The starting design is an antibody Fv set against a eumetazoan 5-formyltetrahydrofolate cyclo-ligase, with the heavy chain supplying most of the contacts.

Target sequence: MSSSQRTLGSAKQLLRKELKEKLRQMSHQDKAEQSKIITTKLFSMDIYKQSKSISLYLNMPTEVFTSDILADIFKSNKVCYIPRYIGKDMDMVYLKDQDDYDKLPVTSWNIKQPNDDEKRESSLNGNGLDLVIVPGLGFTKSGFRLGRGKGYYDQYFHKYENVFLKKPTTIGLAYTCQIKESLPIDDFDVQLDYVLYP

Starting design: VH: QVQLVQSGAEVKKPGASVKVSCKGSGYDFDDFDIHWVRQAPGQRLEWIGEIDPEFDYIKYNQKFKGRVTLTVDISASTAYMELSSLRSEDTAVYYCAREETVDFLISFDIWGQGTLVTVSS VL: DVVMTQSPLSLPVTPGEPASISCRSSQSLLGLLGINRLNWYLQKPGQSPQLLIYGASRRFSGVPDRFSGSGSGTDFTLKISRVEAEDVGVYYCMQAFSGPFTFGQGTKVEIK

Predicted complex (target, then binder):
């Protein structure tokens, strides 16, 4: 690895540690208040209103809350896909309704997803997605994103583009403390179309 | 600097268990997966499994499932591999290795020095 | 399981001459990402394995440029342009495409 590549990786790791600490210090009430503002902004966007097929992450405690968004997707009769993590890979898989959600098992990292061997329709085997709602540790207002370091979403977007020869529309959800003026980025990092914050 | 240091050689009887430790230093231990690989005398390297300390994710080679247990103690920056119901065929050098990922490419960039486990009656 | 097959298994070389090691996988290592998840490791006598090449062709930091990797899909090659005494040991390819990760048999390179 070149000296420049090693320096970039170290910068990303230092920033991840900083952002994780800021998120750990947020109160539950502050997270709920900011999540409500972000969700209201999302519901007002034409791209959300017009989307028929949406990928939505099921939030970890340190991420913008998505339960109200999930409820609205089902209420609005939109088609929902959720992340499923298997090994070093991630795919967006079909989620039918609230009952399907309630029956999902919980992984050891505290995320609901179908078991590895359960057959589920993949977003990559259909007609694609109108919208992907994306988590992260840090974001710029221009759409750059710093993830947890496993590269799952960047990997998914590259697979998506290889299959459909286009990118899906993407929206990141960010608390105020997650917004940065700049982020260290490399060639495989994908820029999001929108970032919503309070 | 960045290194993985393993526990010392072990001699065991068939049917016993062994627990090998792997201590990381010079880096943030919970940010990297740890893999376990063994090498029997005159044979190829064989992957045993992996553990992700941050996500508490564990994956085993099916050949060893039911006999191998991977754990971590993050406060001690130490990973453990325990192999039970030992057979003479389990005689090998056991390595731990740190996973690095660059542009979705997985590699083992840092290896422990190896721990010889000898199983004999 | 993906089977990795190396040839030759033994490679005596004259110092300063090139060496070439072949690695074949029982299935393509390319996925929807279009990248080759193949690594090369060197195990010098009495040492742990060390990373040489990842992604089929990318040299790990500190690896001399006399080492090069090539190939795609199922067929991969490691080349040493001019073998030096420090290059002796056993070379392994490993696939990191699908669990369990699997290694080739190894190629023992030695000076004759």
């Amino acid at each position: 690895m070149s000296s420049s590549q090693r320096t970039l990786g170290s910068a990303k790791q230092l920033l991840r540690k900083e952002l994780k600490e800021k998120l750990r210090q947020m109160s539950h009430q502050d997270k709920a208040e900011q999540s409500k503002i972000i969700t209201t902004k999302l519901f007002s966007m034409d791209i959300y209103k017009q989307s028929k097929s949406i990928s939505l992450y099921l939030n970890m405690p340190t991420e913008v809350f998505t339960s109200d968004i999930l409820a609205d997707i089902f209420k609005s009769n939109k088609v929902c896909y959720i992340p499923r993590y298997i090994g070093k890979d991630m795919d967006m898989v079909y989620l039918k309704d609230q009952d399907d959600y309630d029956k999902l098992p919980v992984t050891s990292w505290n995320i609901k997803q179908p078991n590895d061997d359960e057959k589920r329709e993949s977003s990559l085997n259909g007609n694609g997605l109108d919208l992907v709602i994306v988590p992260g540790l840090g974001f710029t207002k221009s759409g750059f994103r710093l993830g947890r370091g496993k590269g799952y979403y960047d990997q998914y977007f590259h697979k998506y583009e290889n299959v459909f020869l286009k990118k899906p529309t993407t929206i990141g959800l960010a608390y105020t403390c997650q917004i940065k003026e700049s982020l260290p980025i490399d060639d495989f990092d994908v820029q999001l179309d929108y970032v919503l914050y309070p | 600097q960045v290194q993985l240091v393993q526990s010392g050689a072990e001699v065991k009887k068939p049917g016993a268990s062994v627990k090998v430790s792997c201590k990381g230093s010079g880096y943030d231990f919970d940010d990297f997966d740890i893999h376990w690989v063994r090498q029997a005398p005159g044979q190829r390297l064989e992957w045993i499994g992996e553990i992700d300390p941050e996500f508490d994710y564990i994956k085993y080679n099916q050949k060893f499932k039911g006999r191998v247990t991977l754990t971590v103690d993050i406060s001690a920056s130490t990973a453990y591999m325990e192999l039970s119901s030992l057979r003479s065929e389990d005689t090998a050098v056991y390595y731990c290795a740190r996973e690095e990922t660059v542009d979705f490419l997985i590699s083992f960039d840092i290896w422990g020095q190896g721990t010889l486990v000898t199983v004999s009656s | 399981d993906v089977v990795m097959t190396q040839s030759p298994l033994s490679l005596p070389v004259t110092p300063g001459e090139p060496a070439s090691i072949s690695c074949r996988s029982s299935q393509s290592l390319l996925g929807l990402l279009g990248i080759n998840r193949l690594n090369w490791y060197l195990q010098k006598p009495g040492q742990s394995p060390q990373l040489l090449i990842y992604g089929a062709s990318r040299r790990f930091s500190g690896v001399p440029d006399r080492f090069s990797g090539s190939g795609s899909g199922t067929d991969f090659t490691l080349k040493i342009s001019r073998v030096e005494a420090e290059d002796v040991g056993v070379y392994y390819c490993m696939q990191a495409f699908s669990g369990p990760f699997t290694f080739g048999q190894g190629t023992k390179v030695e000076i004759k």

Binder residues carry H: for the heavy chain or L: for the light chain, and target residues have no prefix. Numbering runs sequentially along each chain, following no antibody scheme. All structures and outcomes here come from computation rather than measurement.

Acidic residues in CDR-H1 and CDR-H2 face K17, K20, K88 and K150, while H:F55 and H:Y57 lean on W109. From CDR-H3, H:F104 lies against D154, Q155, H158 and F188. Two CDR-L1 leucines rest along the helix that carries H158.

Round 1 makes L:G99→L in CDR-L3. The variant is predicted to bind the target more avidly than the starting design. Glycine has no lasting contact here, whereas leucine reaches G87 in a target loop, plausibly filling a gap over a residue with no side chain of its own. H:E54 also settles against K20. This design becomes the running best.

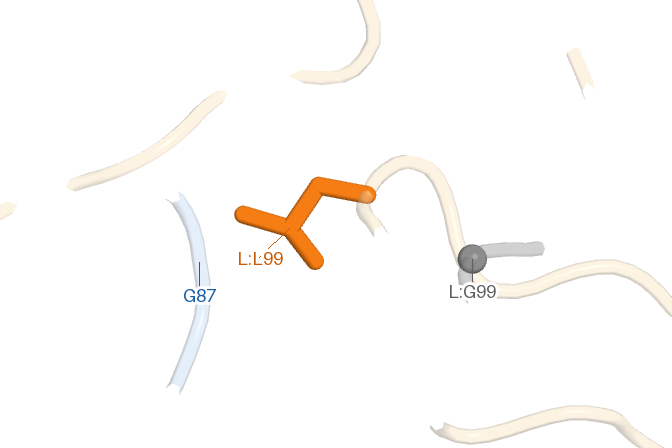
L:G99→L beside G87, with the old side chain gray, the new one orange and target residues blue. Only one of the repeated predictions is pictured each time, with dashes for its possible hydrogen bonds; only those that persist from model to model count as bonds in the text.

Round 2 combines H:I58→P in CDR-H2, H:D103→E in CDR-H3 and L:G31→Y in CDR-L1. Under these mutations, predicted affinity goes up. The tyrosine lies against Q155 and hydrogen-bonds to it, where glycine offered nothing. The longer glutamate stays on F188 and adds a hydrogen bond to Q5, and the proline gives up only a glancing touch on S108. Elsewhere, H:D31 gains a salt bridge to K20, while the H:D30 bridge to K17 and the L:L32 hydrogen bond to N162 disappear. No mutation can be credited alone, and all three carry forward.

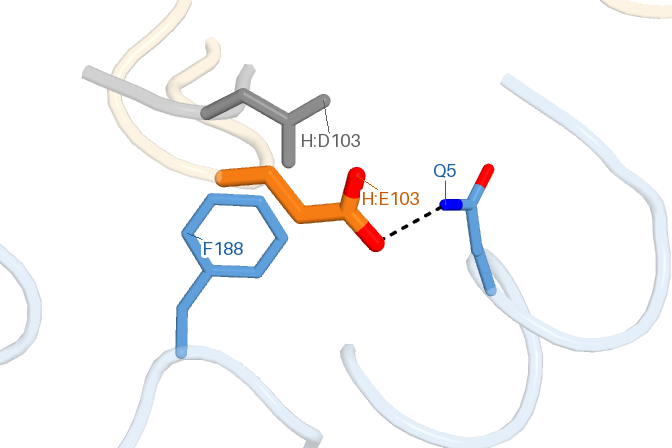
H:D103→E with Q5 and F188.

Round 3 assesses H:D52→G in CDR-H2 with L:L99→T; the binder is predicted to fall far short of the running best. Glycine loses the aspartate's salt bridge to K150, and the smaller threonine leaves G87 and K88, both of which the leucine covers by now. The pose shifts, and new contacts from H:F55 to Y85 and Y152 evidently do not compensate. Either mutation could be responsible, and neither is kept.

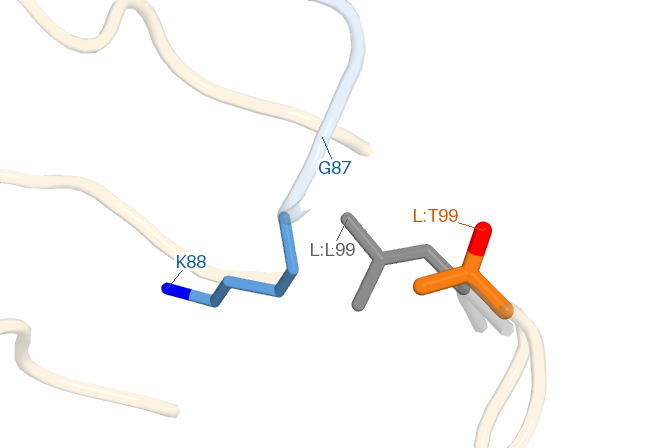
L:L99→T with G87 and K88.

Round 4 brings H:D33→T in CDR-H1, H:E103→D, and L:L33→Y in CDR-L1. The variant is expected to bind far less avidly than the running best. H:D33 pairs with both K88 and K150, but neutral threonine manages only a hydrogen bond to K150. The aspartate at H:103 still meets F188, yet puts negative charge near D186 and D187. The tyrosine stays on H158 and F188 and adds a hydrogen bond to H158. The electrostatic changes are thus the likelier culprits, and the set is dropped.

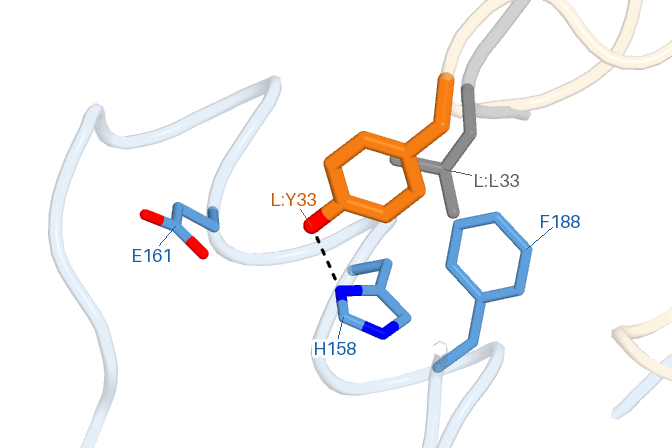
L:L33→Y with H158, E161 and F188.

Round 5 changes CDR-H3 with H:T101→I and H:E103→N. Modelled affinity for the target goes up. Threonine has no stable partner, but isoleucine lies against K150, presumably along the hydrocarbon part of the lysine. Asparagine surrenders the Q5 hydrogen bond, keeps F188 and removes a negative charge near D186 and D187. L:I35 also comes onto F188. Added packing, reduced repulsion or both may explain the gain, and the pair joins the running best.

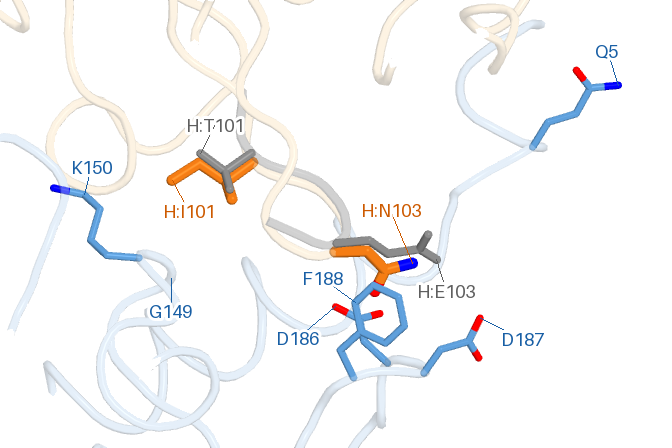
H:E103→N and H:T101→I with Q5, K150, D186, D187 and F188.

Round 6 assesses H:D52→E alone; the binder is expected to perform like the running best. The longer acid touches K150 but no longer forms the salt bridge, and H:E99 picks one up with that lysine instead. One carboxylate seems able to cover for another here. The aspartate stays.

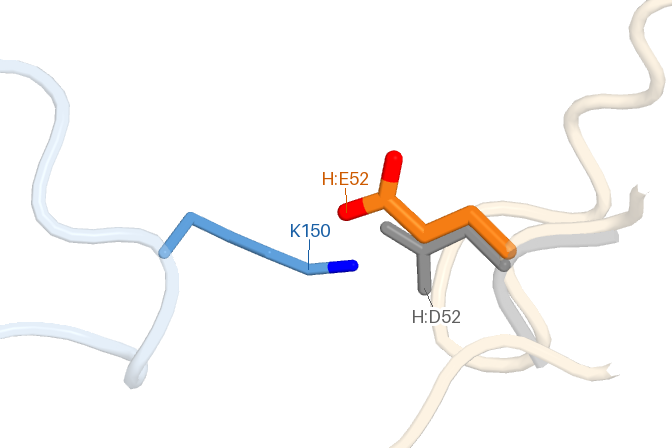
H:D52→E beside K150.

Round 7 joins H:Y57→A in CDR-H2 to H:N103→G and H:L105→K in CDR-H3. The variant is predicted to bind less avidly than the running best. Alanine still meets W109, though it has much less surface to offer than tyrosine, and glycine only grazes F188. Neither leucine nor lysine at H:105 holds a target contact. Thinner packing is a reasonable guess, although the added positive charge could also matter. None of the three is retained.

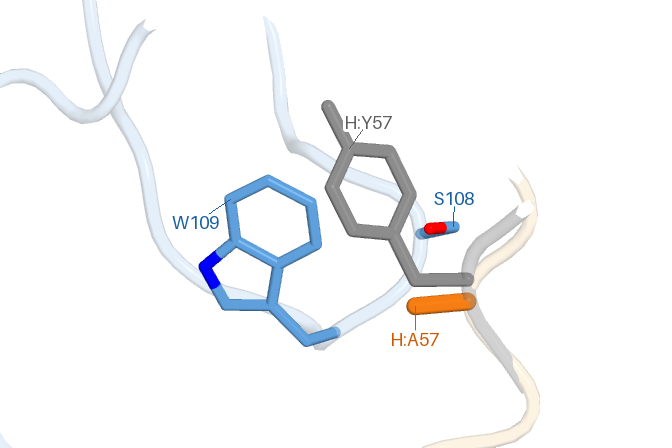
H:Y57→A with S108 and W109.

Round 8 makes H:Y57→W, H:N103→P and, in CDR-L3, L:F101→I. Under this combination, computed affinity drops sharply. Tryptophan keeps W109 and adds Y85, but proline leaves F188, and isoleucine loses the phenylalanine's faint touch on K88. Other contacts go too: H:I101 on K150, and the hydrogen bonds from H:K59 to the G87 backbone and from L:R37 to Q155. Proline restricts the backbone and may distort CDR-H3, though this round cannot isolate it. The running best stands.

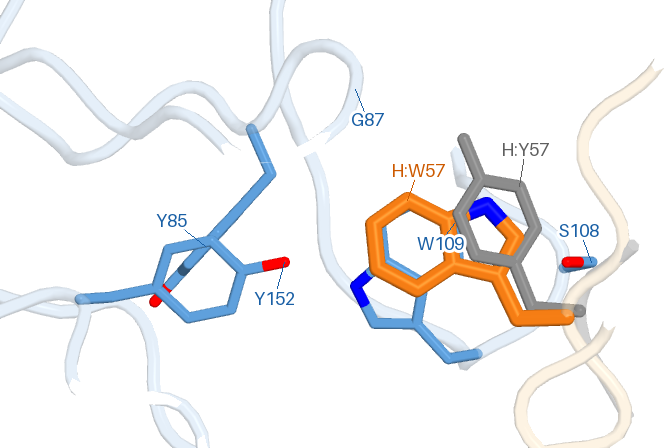
H:Y57→W with Y85, G87 and W109.

Round 9 assesses H:D33→W alone; the binder is predicted to underperform the running best by a wide margin. The indole presses against G87, K88 and K150, but both of the aspartate's salt bridges vanish. The pose shifts, H:E54 swaps K20 for K150, and H:K59 leaves G87. Bulk appears to be a poor substitute for a compact negative charge between two lysines, and the mutation is discarded.

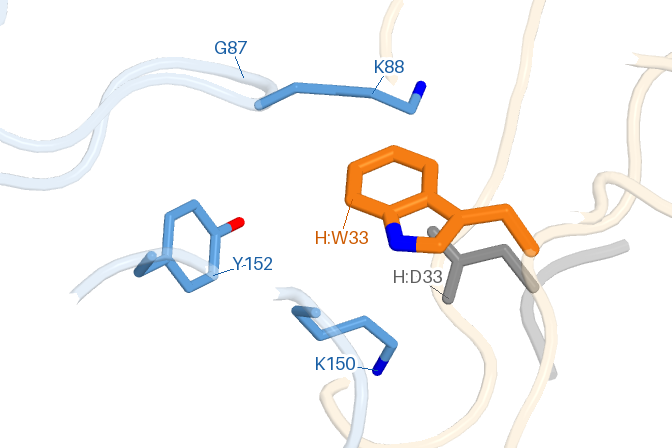
H:D33→W with G87, K88, K150 and Y152.

Round 10 takes H:Y57→W by itself. The variant is expected to bind about as well as the running best. Either aromatic ring rests on W109, and the loss of the H:K59 hydrogen bond to G87 carries no evident net cost. This suggests that the drop in round 8 depends on H:N103→P, L:F101→I or their combination with the tryptophan. Tyrosine remains in place.

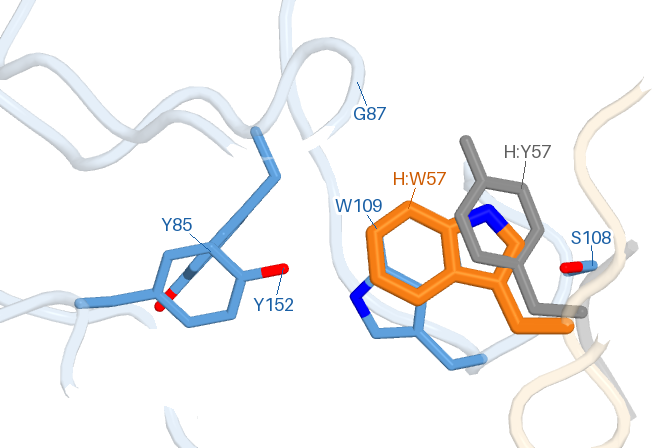
H:Y57→W with S108, W109 and Y152.

Round 11 makes L:L32→V in CDR-L1, and predicted affinity holds steady. Leucine spans Q155, H158 and K159, while the shorter valine reaches only the latter two. L:F101 gains contact with K88, as H:D31 loses its bridge to K20 and L:I35 leaves F188. A smaller aliphatic side chain seems sufficient on this helix, but the mutation is not adopted.

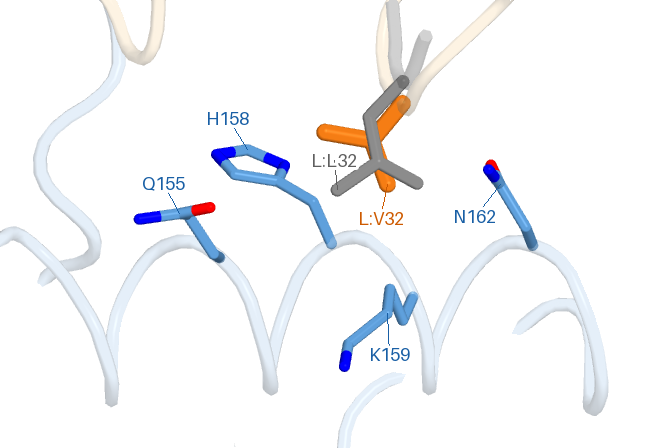
L:L32→V with Q155, H158, K159 and N162.

Round 12 assesses H:D52→Y with H:F104→I; the binder is expected to do far worse than the running best. Tyrosine touches K150 but cannot pair with its charge. Isoleucine holds Q155 and F188 but misses D154 and H158, which the broad phenyl ring covers. The L:R37 hydrogen bond to Q155 and the L:L99 contact with K88 also go. Both mutations plausibly contribute, and both are set aside.

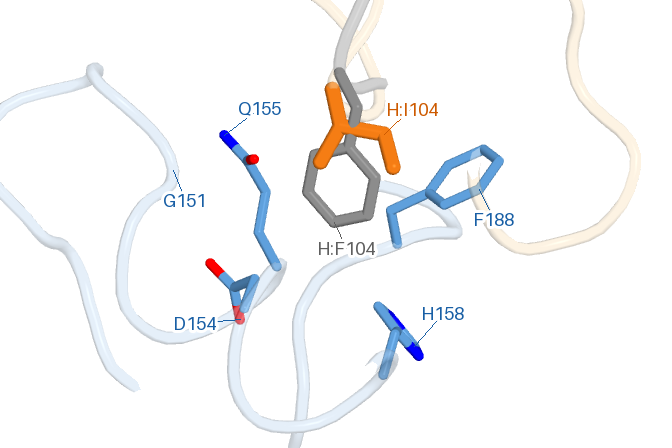
H:F104→I with D154, Q155, H158 and F188.

Round 13 takes H:N103→G by itself. The variant is predicted to bind about as avidly as the running best. Contact between H:103 and F188 dwindles and L:I35 slips off that ring, while L:Y54 gains a hydrogen bond to the M1 backbone. The asparagine side chain therefore looks dispensable, which points toward H:Y57→A or H:L105→K in round 7. The running best is unchanged.

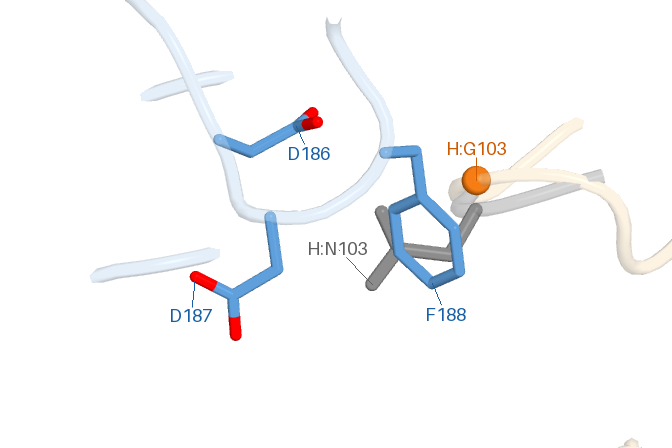
H:N103→G with D186, D187 and F188.

Round 14 makes H:N103→R. Under this mutation, modelled affinity holds steady. Arginine preserves the F188 contact and adds a salt bridge to D187. The contacts alone do not explain why this brings no gain; perhaps the cost of desolvating and ordering a long side chain cancels the attraction. Asparagine is retained.

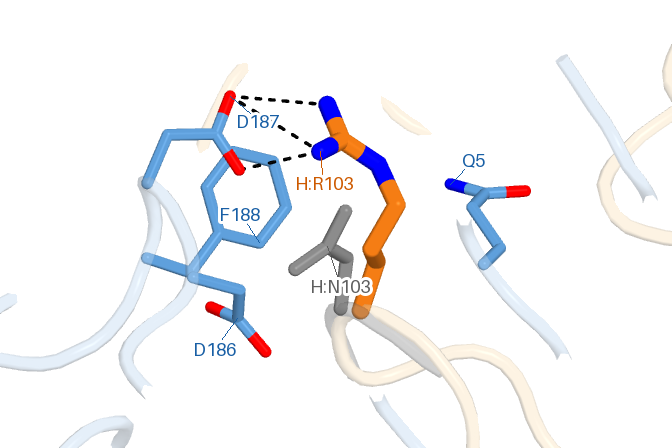
H:N103→R with Q5, D186, D187 and F188.

Round 15 assesses H:D33→Y with L:I35→Q in CDR-L1; the binder is predicted to underperform the running best. Tyrosine rests on K150 and hydrogen-bonds to Y152, but forfeits the salt bridges to K88 and K150. The bridges from H:D52 to K150 and from H:E54 to K20 break as well. Glutamine meets F188 as isoleucine does, so the lost charge pairing is the likelier cause, in line with round 9. Neither mutation carries forward.

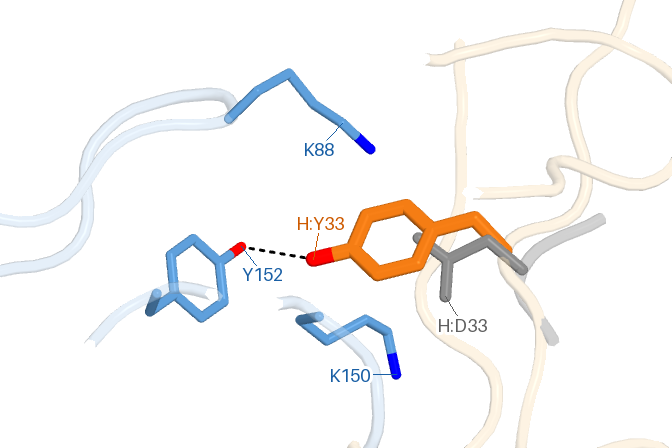
H:D33→Y with K88, K150 and Y152.

The best design overall is the one from round 5, carrying H:I58→P, H:T101→I, H:D103→N, L:G31→Y and L:G99→L. It is predicted to bind far better than the starting design, and its interface is modelled with confidence.

Final design: VH: QVQLVQSGAEVKKPGASVKVSCKGSGYDFDDFDIHWVRQAPGQRLEWIGEIDPEFDYPKYNQKFKGRVTLTVDISASTAYMELSSLRSEDTAVYYCAREEIVNFLISFDIWGQGTLVTVSS VL: DVVMTQSPLSLPVTPGEPASISCRSSQSLLYLLGINRLNWYLQKPGQSPQLLIYGASRRFSGVPDRFSGSGSGTDFTLKISRVEAEDVGVYYCMQAFSLPFTFGQGTKVEIK

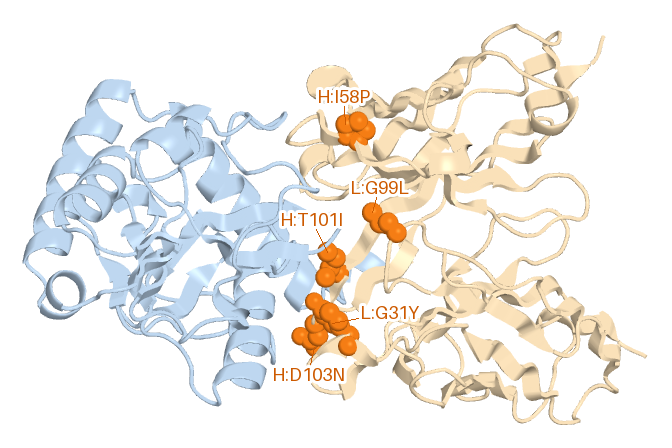
The whole final complex, with the target pale blue, the binder pale orange and side chains that differ from the start as orange spheres.

Against this target, the predictions favor acidic side chains around K88 and K150, supplied by H:D33, H:E50, H:D52 and H:E99. The evidence is clearest for aspartate at H:33. H:52 accepts either acid, and its neutral replacements fare badly, though only ever tested alongside other mutations. H:D28, H:D31 and H:E54 extend the charge pairing to K17, K20 and R148.

Around those charges, the predictions favor an aromatic ring at H:57 against W109, phenylalanine at H:104 across D154, Q155, H158 and F188, and leucine or valine at L:32. Leucine at L:99 helps on its own, while isoleucine at H:101 and tyrosine at L:31 belong to favorable combinations. Beside F188, H:103 tolerates asparagine, glycine or arginine. The clearest thing to avoid is trading the acid at H:33 for aromatic bulk. With less certainty, the predictions also argue against an acid or proline at H:103, and against shrinking the side chains at H:57, H:104 and L:99.